Designing a nanobody against Q9W197

An arginine on a helix marks this site on the target, the protein with UniProt accession Q9W197. Beside it lie a proline-bearing loop and a strand whose backbone is open to hydrogen bonding. None of these binders has been made or assayed, so all structures and binding effects are predictions.

Target sequence: RLRLQDIPALTQDHCRMRDPAEVERIINEFVIGGPERMQIVSDFDYTITKQRTEDGGAVPSSFGIFNACQSLPENFKAETDKLYHKYRPIEIDPHMPIAEKVQYMIEWWTKSGELTSGFPFDQSEIDQIASKYTHALRDRTHEFFADLQRLGIPTLVFSAGLGNSVVSVLRQANVLHPNVKVVSNFLQFRDGLLDGFQQPMIHTFNKNETVLNETSEYYDLVHTRDHIIVMGDSIGDADMASGVPASSHIMKIGFLFDHVEANMKKYMDTFDIVLVDDQTMDVPRTLLSLIEKQHKLNLE

Starting nanobody: EVQLVESGGGLVQPGGSLRLSCAASGFTISSNYYIGWVRRAPGKGEELVAYIYPSGGSTYYADSVKGRFTISADISKNTAYLQMNSLRVEDTAVYYCARGYPVHYYSWGFDYWGQGTLVTVSS

Predicted starting complex, target first:
């Protein structure tokens, strides 16, 4: 039985836990089950990508990569900025009921689709822009995904952003292995022209079993994998694996970068492990190493 | 219909070389598909040997073949290749070409497979 005090990566000051005994318990369940019971569910933007580059520059979101393409209409950025300023405050409003917010998220997505319609678009521009950010993934992301592939662990990249950008960044970074699937919003084309986004819409408040039930082959593929690591950078990411059986063991890892002091309590209440100002994959990698090595030792 | 047809297998001595081909039809390999080679040796399970995203050239190799095998694609011929150098007896297997897609799959990993081509490495 592993003890947290013997796992250096988990005892660092920036690694926070509301309930260390529960984290220890879940780790030991993962070790008992081994790699064959594991699955990963991760957000993309600011979870697999960094918050900041090494020189302090901004890392664009998956929609930000798309918005940087030159073949977009001249007023496209201005119009998308208008939508952002209208709807983003609603999205983050702490007092509005979620059911009401969902109506506005549908409105936002619908209007964004209308702006993203009726013109030709060269999808290779996304690859060109994305190529600039393959080095803006968290440190040791390449090693993390290589380990997941080697161990045969199914990995879902679940993003409310733009899937075309997500796929492009991951592929060009050489981490989009056959065990990795992307569920996100994708551009739709009709007669060679952009025609908004493919259904169904994924937004902050349905990034969970609601969307995944519509892609039910995912759960059929992973139904024996009841040991889950969830990784995210926002409170809404914590529910990405809510459709699994109640008997499942879920480790929720939250990356906290902005407004740390103000957000600490809410993140600690939501995630099992909160990583403050951590731009690496070192904690997830440590968990994989323990699962593989200690499980193998137990079978001996 | 989607088809993958392997060729280039055969008998070769240790240290020799072979080049496997995977001719694709029913889809264009230049899309976001990945094309992989999976081998099955007698009495063993499947091993993912290598894969390539032909659109962009991203590649992967199993540790057992790194430095010896090279995967490539010729989009104009809609064909992927596995150049196998410095072959060893333990490389003896049936080699399958397979296709996958990282989004909205009915199956995890690979969705279409070729018939396989036998590679025998023997002195």
């Amino acid at each position: 039985r592993l003890r947290l005090q013997d796992i250096p990566a988990l005892t660092q000051d920036h690694c926070r836990m509301r309930d260390p005994a529960e984290v220890e318990r879940i780790i030991n369940e993962f070790v008992i089950g081994g790699p064959e019971r594991m699955q990963i569910v991760s957000d993309f933007d600011y979870t697999i990508t960094k918050q900041r580059t090494e020189d302090g520059g901004a890392v664009p979101s998956s929609f930000g990569i798309f918005n940087a393409c030159q073949s977009l209409p001249e007023n496209f950025k201005a119009e998308t900025d208008k939508l952002y300023h209208k709807y983003r405050p609603i999205e983050i409003d702490p007092h509005m009921p979620i059911a009401e917010k969902v109506q506005y998220m549908i409105e936002w997505w619908t209007k964004s689709g209308e702006l993203t319609s009726g013109f030709p678009f060269d999808q290779s521009e996304i690859d060109q822009i994305a190529s600039k950010y393959t080095h803006a993934l968290r440190d040791r992301t390449h090693e993390f995904f290589a380990d997941l592939q080697r161990l045969g662990i199914p990995t879902l990249v679940f993003s409310a952003g733009l899937g075309n950008s997500v796929v492009s960044v991951l592929r060009q970074a050489n981490v989009l292995h056959p065990n990795v699937k992307v569920v996100s919003n994708f551009l739709q084309f009709r007669d060679g022209l952009l025609d908004g986004f493919q259904q169904p819409m994924i937004h902050t408040f349905n990034k969970n079993e609601t969307v995944l039930n519509e892609t039910s082959e995912y759960y059929d593929l992973v139904h024996t994998r009841d040991h889950i690591i969830v990784m995210g950078d926002s409170i809404g990411d914590a529910d990405m694996a809510s459709g699994v059986p109640a008997s499942s063991h879920i480790m929720k890892i939250g990356f906290l970068f902005d407004h740390v002091e103000a957000n600490m309590k809410k993140y600690m209440d939501t995630f099992d492990i909160v990583l403050v100002d951590d731009q690496t994959m070192d904690v997830p990698r440590t968990l994989l190493s323990l699962i593989e090595k200690q499980h193998k030792l137990n079978l001996e | 219909e989607v088809q993958l047809v392997e060729s280039g297998g055969g008998l070769v001595q240790p240290g020799g070389s072979l080049r496997l081909s995977c001719a694709a039809s029913g889809f264009t390999i230049s899309s976001n598909y990945y094309i992989g080679w999976v081998r099955r040796a007698p009495g063993k399970g499947e091993e993912l040997v290598a894969y390539i995203y032909p659109s962009g050239g991203s590649t992967y190799y199993a540790d057992s073949v790194k430095g010896r095998f090279t995967i490539s694609a010729d989009i104009s011929k809609n064909t992927a290749y596995l150049q196998m150098n410095s072959l060893r007896v333990e490389d003896t297997a049936v080699y399958y070409c397979a296709r996958g897609y990282p989004v909205h799959y009915y199956s995890w990993g690979f969705d279409y497979w070729g018939q396989g081509t036998l590679v025998t490495v023997s002195s």

Numbering runs sequentially along each chain and follows no antibody scheme. At the start, the binder's CDR1 and CDR2 loops meet that arginine, Arg171, and the target loop around Pro178. CDR3 follows the target strand at Lys181 and Val182 and reaches Phe186. Each round mutates the baseline, the best design so far.

Round 1 changes tyrosine 53 to glutamine and threonine 59 to aspartate in CDR2. Tyr53 lies against target Arg171 and Leu176 and hydrogen-bonds to the latter's backbone, while Thr59 grazes Asn174. The variant ranks far lower and has no reliable pose. Losing the aromatic ring is a plausible cause, though the added charge may contribute.

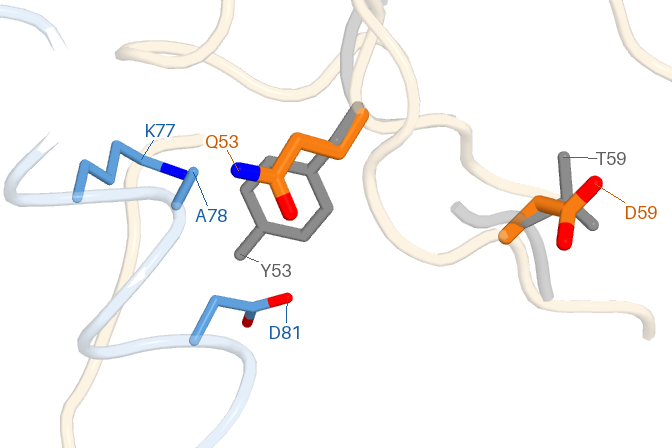
Tyrosine 53 to glutamine and threonine 59 to aspartate, with old side chains gray, new ones orange and target Lys77, Ala78 and Asp81 blue. Here and below, any dashes link polar atoms that lie close in one sampled model; only those that persist from model to model count as bonds in the text.

Round 2 mutates CDR3: glycine 100 to aspartate, tyrosine 101 to serine and valine 103 to serine. Gly100 has no lasting contact, the Tyr101 backbone bonds to target Lys181, and Val103 rests on Phe186. Binding is predicted to be far weaker, and the binder cannot be placed with confidence. A charged side chain may fit poorly where glycine sat.

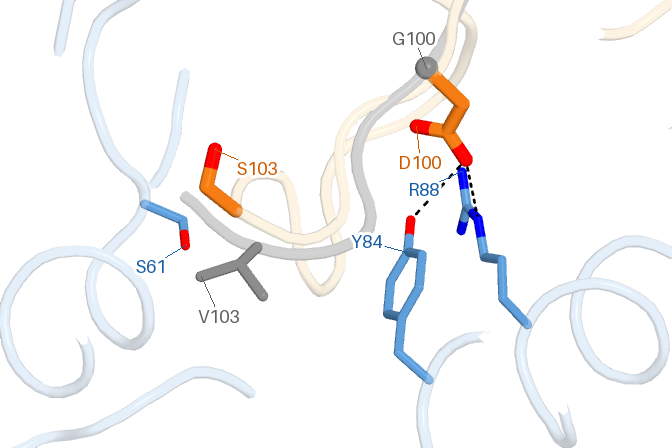
Valine 103 to serine and glycine 100 to aspartate, with target Ser61, Tyr84 and Arg88.

Round 3 pairs valine 103 to serine, at target Phe186, with serine 107 to glutamine, where the serine brushes Lys181. The pair ranks higher and becomes the baseline. Ser103 still meets Phe186, while the Gln107 backbone and binder Tyr34 gain hydrogen bonds to Lys181. The loop may seat better, but neither mutation can be credited alone.

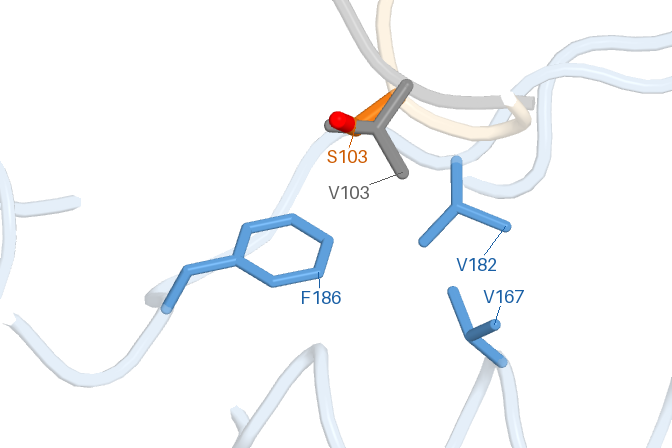
Valine 103 to serine, with target Val167, Val182 and Phe186.

Round 4 tries tyrosine 101 to serine and glutamine 107 to serine, both at residues bonded to target Lys181 through their backbones. The change is predicted to be neutral and is not kept. Both bonds persist, presumably because they do not require these particular side chains.

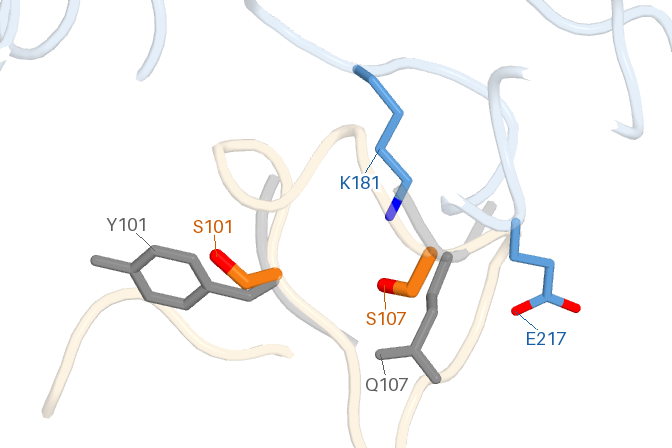
Glutamine 107 to serine and tyrosine 101 to serine, with target Lys181 and Glu217.

Round 5 changes serine 103 to valine, at target Phe186, and tyrosine 105 to tryptophan. Tyr105 contacts target Lys181, Val183, Leu212, Asn213 and Ser216. The design probably ranks lower, so the baseline stands. Trp105 finds a hydrophobic patch including target Leu156 and Tyr218, but hydrogen bonds to Asn213, Arg171 and Lys181 disappear, which may outweigh that packing.

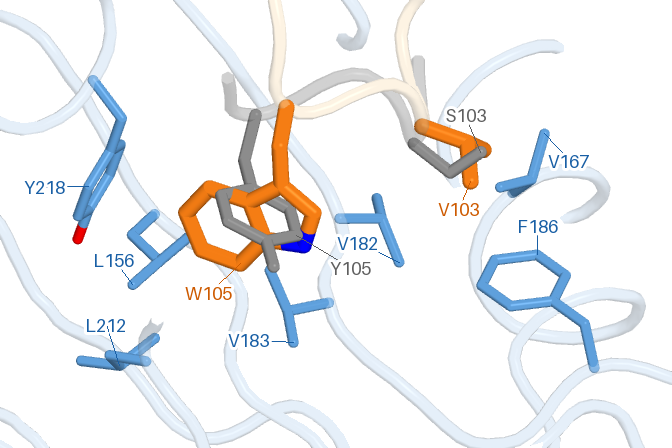
Tyrosine 105 to tryptophan and serine 103 to valine, with target Leu156, Phe186 and Tyr218.

Round 6 combines serine 31 to proline, serine 58 to asparagine, tyrosine 60 to tryptophan, tyrosine 105 to tryptophan and glutamine 107 to asparagine. Ser31 has no stable partner, and the others hydrogen-bond to target Arg171, Gln149, Asn213 and Lys181, respectively. The combination is predicted to bind more tightly and is carried forward. Asn58 bonds to both backbone and side chain of Arg171, and to Asn174. Trp60 holds Gln149, Trp105 reaches Thr215 and Tyr218, and Asn107 gives up the Lys181 bond. The fuller grip on Arg171 may help, though its effect is not isolated.

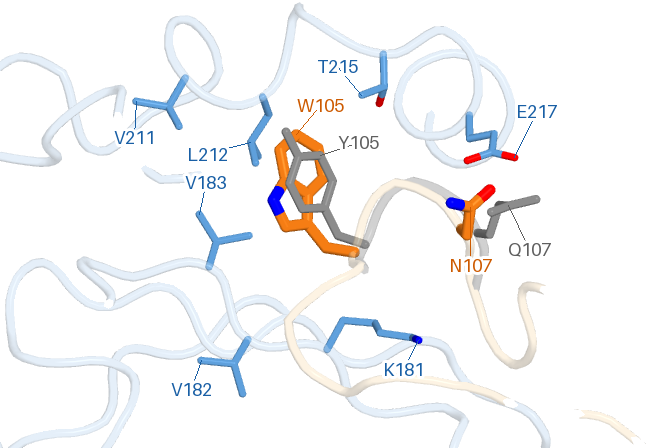
Tyrosine 105 to tryptophan and glutamine 107 to asparagine, with target Lys181, Leu212 and Thr215.

Round 7 makes the mutations isoleucine 29 to phenylalanine, glycine 56 to serine, asparagine 58 to glutamine and serine 103 to valine. Ile29 makes no regular contact, Gly56 skims target Arg171, Asn58 holds Arg171 and Asn174, and Ser103 meets Phe186. Together they are predicted to impair binding. Gln58 keeps only the bond to the Arg171 backbone, suggesting that the longer amide fits less well.

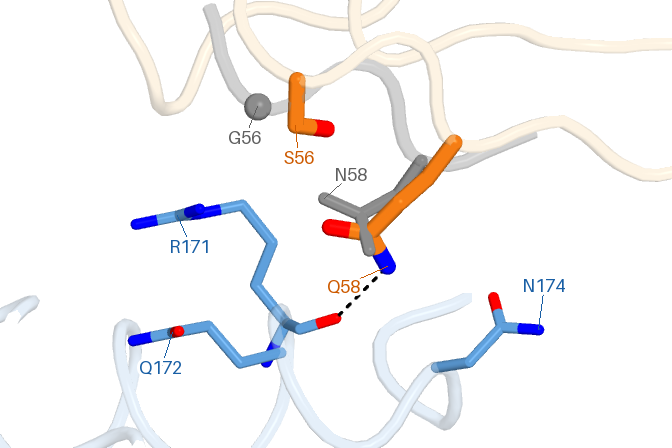
Asparagine 58 to glutamine and glycine 56 to serine, with target Arg171, Gln172 and Asn174.

Round 8 takes glycine 56 to serine and tyrosine 106 to lysine, whose old residues lightly touch target Arg171 and Glu217, respectively. This variant ranks lower. Lys106 engages Glu217 through packing and a backbone bond, but binder Asn58 loses its bond to the Arg171 backbone and Trp105 leaves Lys181. These losses may together exceed the gain.

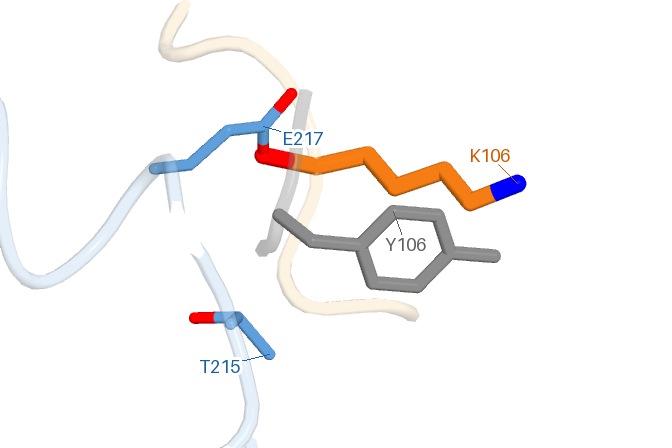
Tyrosine 106 to lysine, with target Thr215 and Glu217.

Round 9 isolates glycine 56 to serine, at the fringe of target Arg171. Predicted binding is about the same, and the baseline stays. Ser56 hydrogen-bonds to Arg171 as binder Asn58 loses its bond to that residue's backbone, apparently an even trade.

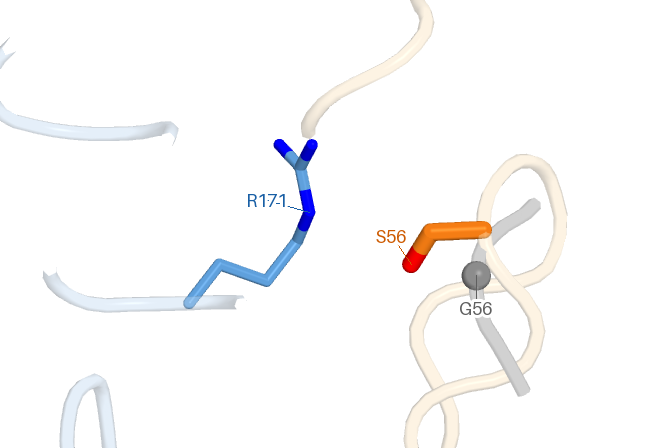
Glycine 56 to serine, with target Arg171.

Round 10 couples glycine 56 to serine, beside target Arg171, with serine 103 to valine, on Phe186. The pair is predicted to be deleterious, with some doubt. Ser56 again bonds to Arg171, and the Val103 backbone bonds to Lys181 while binder Tyr34 and Tyr101 lose their bonds to it. Comparison with round 9 suggests that valine shifts CDR3 unfavorably in this background.

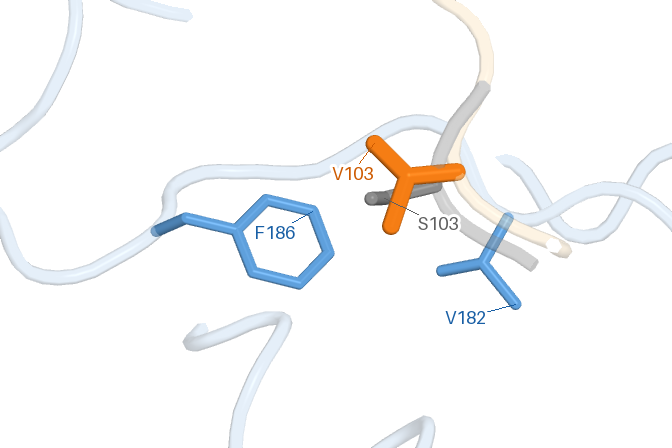
Serine 103 to valine, with target Val182 and Phe186.

Round 11 changes proline 102 to leucine and tryptophan 105 to glutamine. Pro102 sits against target Val167 and Leu176 and pairs backbone to backbone with Val182, while Trp105 covers a patch including Val183, Leu212 and Tyr218. The result ranks far lower, with no dependable pose. Removing both a rigid ring and a broad aromatic surface probably undermines the fit of CDR3.

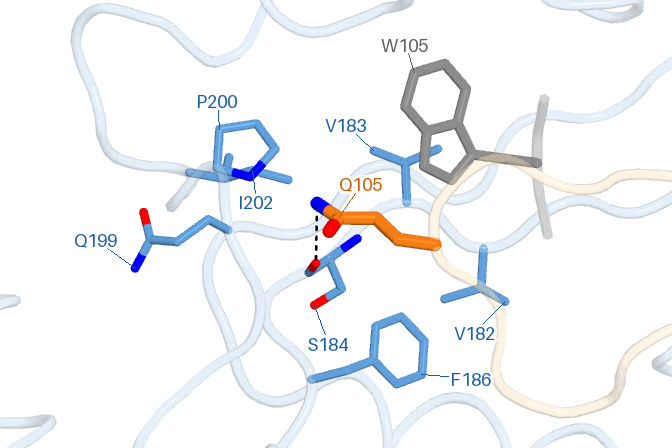
Tryptophan 105 to glutamine, with target Val183, Phe186 and Pro200.

Round 12 brings asparagine 32 to tyrosine, tyrosine 101 to serine and asparagine 107 to serine. Asn32 touches target Val167 and bonds to Arg171, the Tyr101 backbone bonds to Lys181, and Asn107 grazes Lys181 and Glu217. The set is predicted to improve binding and is adopted. Tyr32 bonds to target Gln123 and Asn164, and both serine backbones bond to Lys181. Since similar serine mutations are neutral in round 4, the longer reach of Tyr32 is a plausible but unproven explanation.

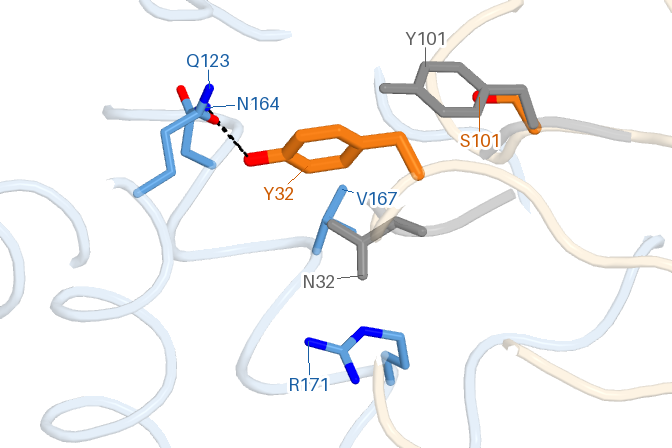
Asparagine 32 to tyrosine and tyrosine 101 to serine, with target Gln123, Asn164, Val167 and Arg171.

Round 13 changes serine 101 to aspartate, tryptophan 108 to tyrosine and glycine 109 to lysine. Ser101 bonds to target Lys181, Trp108 lies on Pro154 and Asn179, and Gly109 skims Pro178 and Lys181. Predicted binding is far weaker, and no convincing pose emerges. A smaller ring and new charges may disrupt the close approach to the strand.

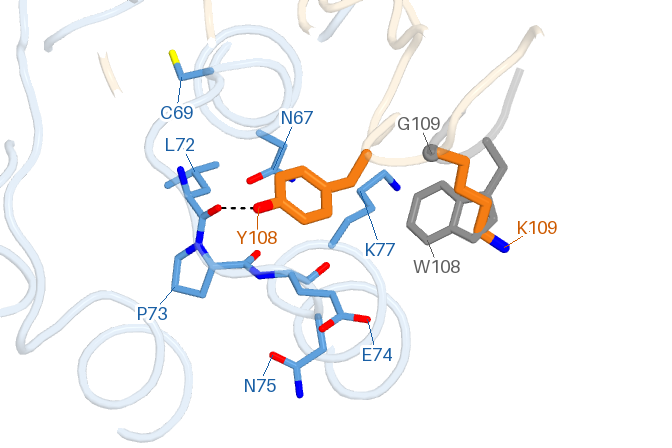
Tryptophan 108 to tyrosine and glycine 109 to lysine, with target Asn67, Leu72 and Glu74.

Round 14 combines tyrosine 32 to glutamine, proline 102 to isoleucine, serine 103 to leucine and phenylalanine 110 to isoleucine. The old residues' target partners include Asn164, Val182, Phe186 and Pro178, respectively. The design ranks far lower. Gln32 and Ile110 disengage, and although Ile102 and Leu103 pack against target Val167, the backbone bond to Val182 is gone. Hydrophobic bulk seems a poor substitute for the lost contacts.

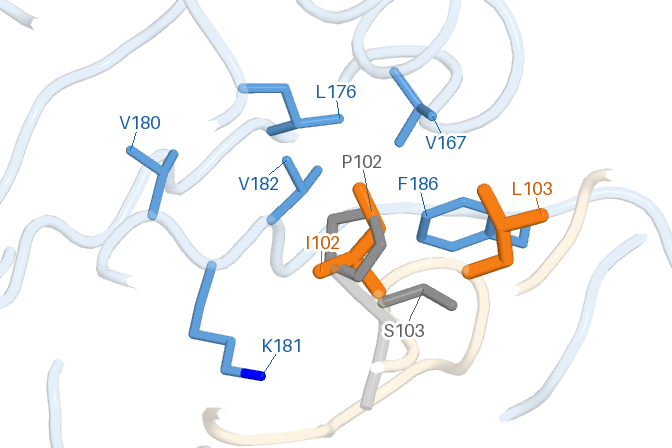
Proline 102 to isoleucine and serine 103 to leucine, with target Val167, Leu176, Val182 and Phe186.

Round 15 joins isoleucine 29 to phenylalanine, glycine 56 to serine, serine 103 to valine and tyrosine 106 to lysine. Ile29 has no steady partner, Gly56 grazes target Arg171, Ser103 meets Phe186 and Tyr106 rests on Thr215. The set is predicted to be beneficial and becomes the baseline. Ser56 packs against Arg171, which gains a bond from the binder's Pro31 backbone. Val103 stays on Phe186, while Phe29 and Lys106 make little or no contact. Each mutation appears earlier in a lower-ranked design, so context seems to matter, but the contacts do not clearly explain the reversal.

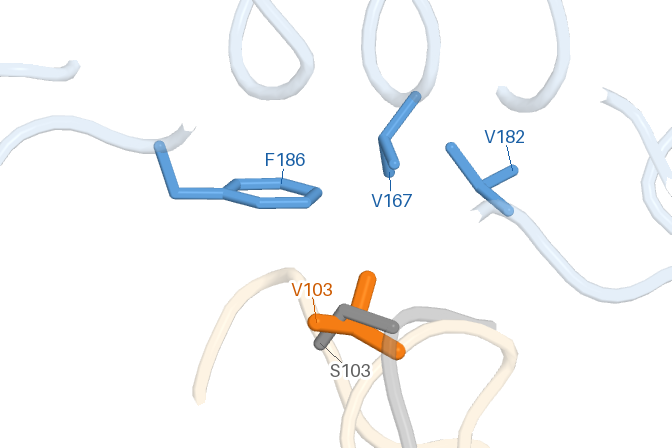
Serine 103 to valine, with target Val167, Val182 and Phe186.

Round 16 changes only valine 103 to tryptophan, facing target Phe186. It is predicted to impair binding severely. Trp103 still touches Phe186, but binder Tyr34 and Asn58 lose bonds to Lys181 and Arg171, and Trp105 leaves Thr215. The large ring probably displaces the surrounding interface.

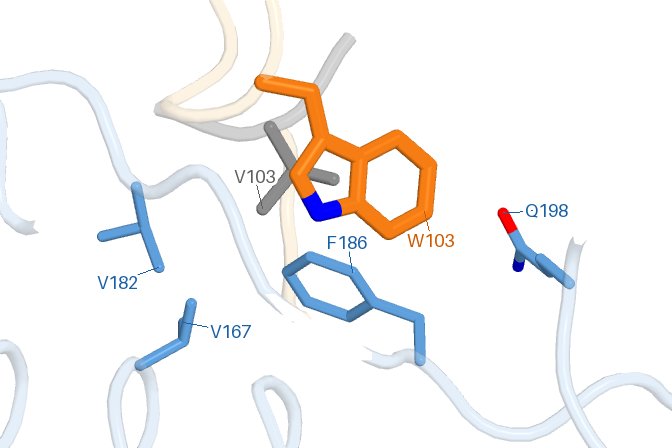
Valine 103 to tryptophan, with target Val167, Phe186 and Gln198.

Round 17 tries proline 31 to serine, tyrosine 32 to asparagine and serine 107 to asparagine. The Pro31 backbone bonds to target Arg171, Tyr32 contacts Asn164, Val167 and Phe186, and Ser107 brushes Lys181 and Leu221. The variant ranks about level and is not kept. Ser31 preserves the backbone bond, Asn32 only grazes Val167, and the Asn107 backbone bonds to Lys181. Extra packing by binder Leu48 and Trp108 may offset the loss of the tyrosine.

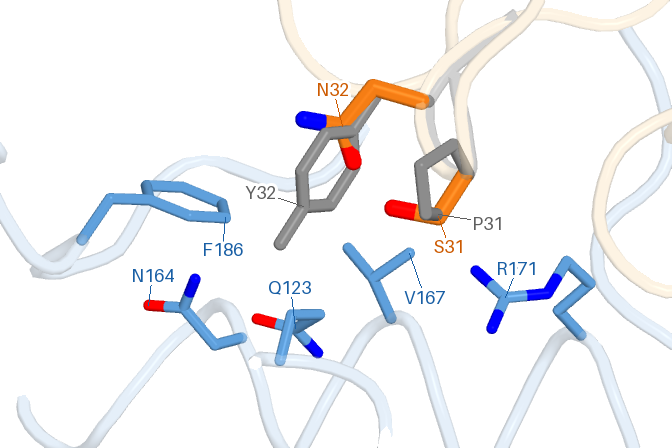
Tyrosine 32 to asparagine and proline 31 to serine, with target Asn164, Val167, Arg171 and Phe186.

The best design comes from round 15. It ranks far higher than the start and has a confidently predicted interface. It differs from the start by Phe29, Pro31, Tyr32, Ser56, Asn58, Trp60, Ser101, Trp105 and Lys106.

Final sequence: EVQLVESGGGLVQPGGSLRLSCAASGFTFSPYYYIGWVRRAPGKGEELVAYIYPSSGNTWYADSVKGRFTISADISKNTAYLQMNSLRVEDTAVYYCARGSPVHWKSWGFDYWGQGTLVTVSS

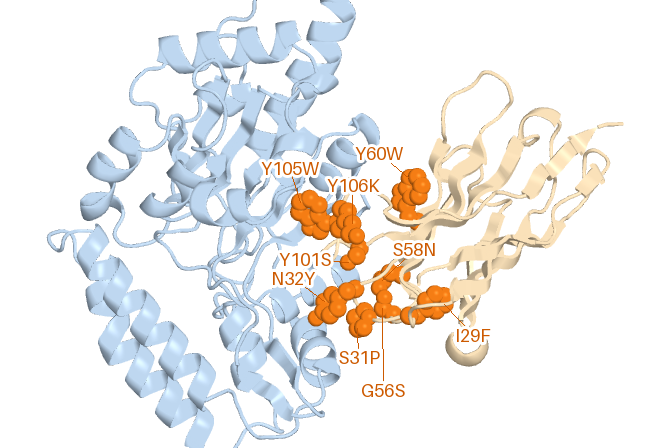
The final complex, with the target pale blue, the binder pale orange and side chains that differ from the start as orange spheres.

The predictions favor a binder that holds both the Arg171 region and the neighboring strand. In CDR2, that means Tyr53 against target Arg171 and Leu176 and a short amide at 58, with aromatics at 51 and 60 meeting His177 and Gln149. In CDR3, they favor Pro102 paired with the target's Val182 backbone, large aromatics at 105 and 108 over the surface around Tyr218 and Leu221, and glycine at 109 beside Pro178. Most of these preferences rest on grouped mutations.

Binder position 103 is best kept small, as serine or valine depending on context, while 32, 101 and 107 each accept more than one side chain. The predictions argue against tryptophan at 103 and, less specifically, against replacing Tyr53 or Pro102, lengthening Asn58, or adding charge at 100, 101 or 109. A new contact is worth weighing against the hydrogen bonds it costs at target Arg171, Lys181 and Val182.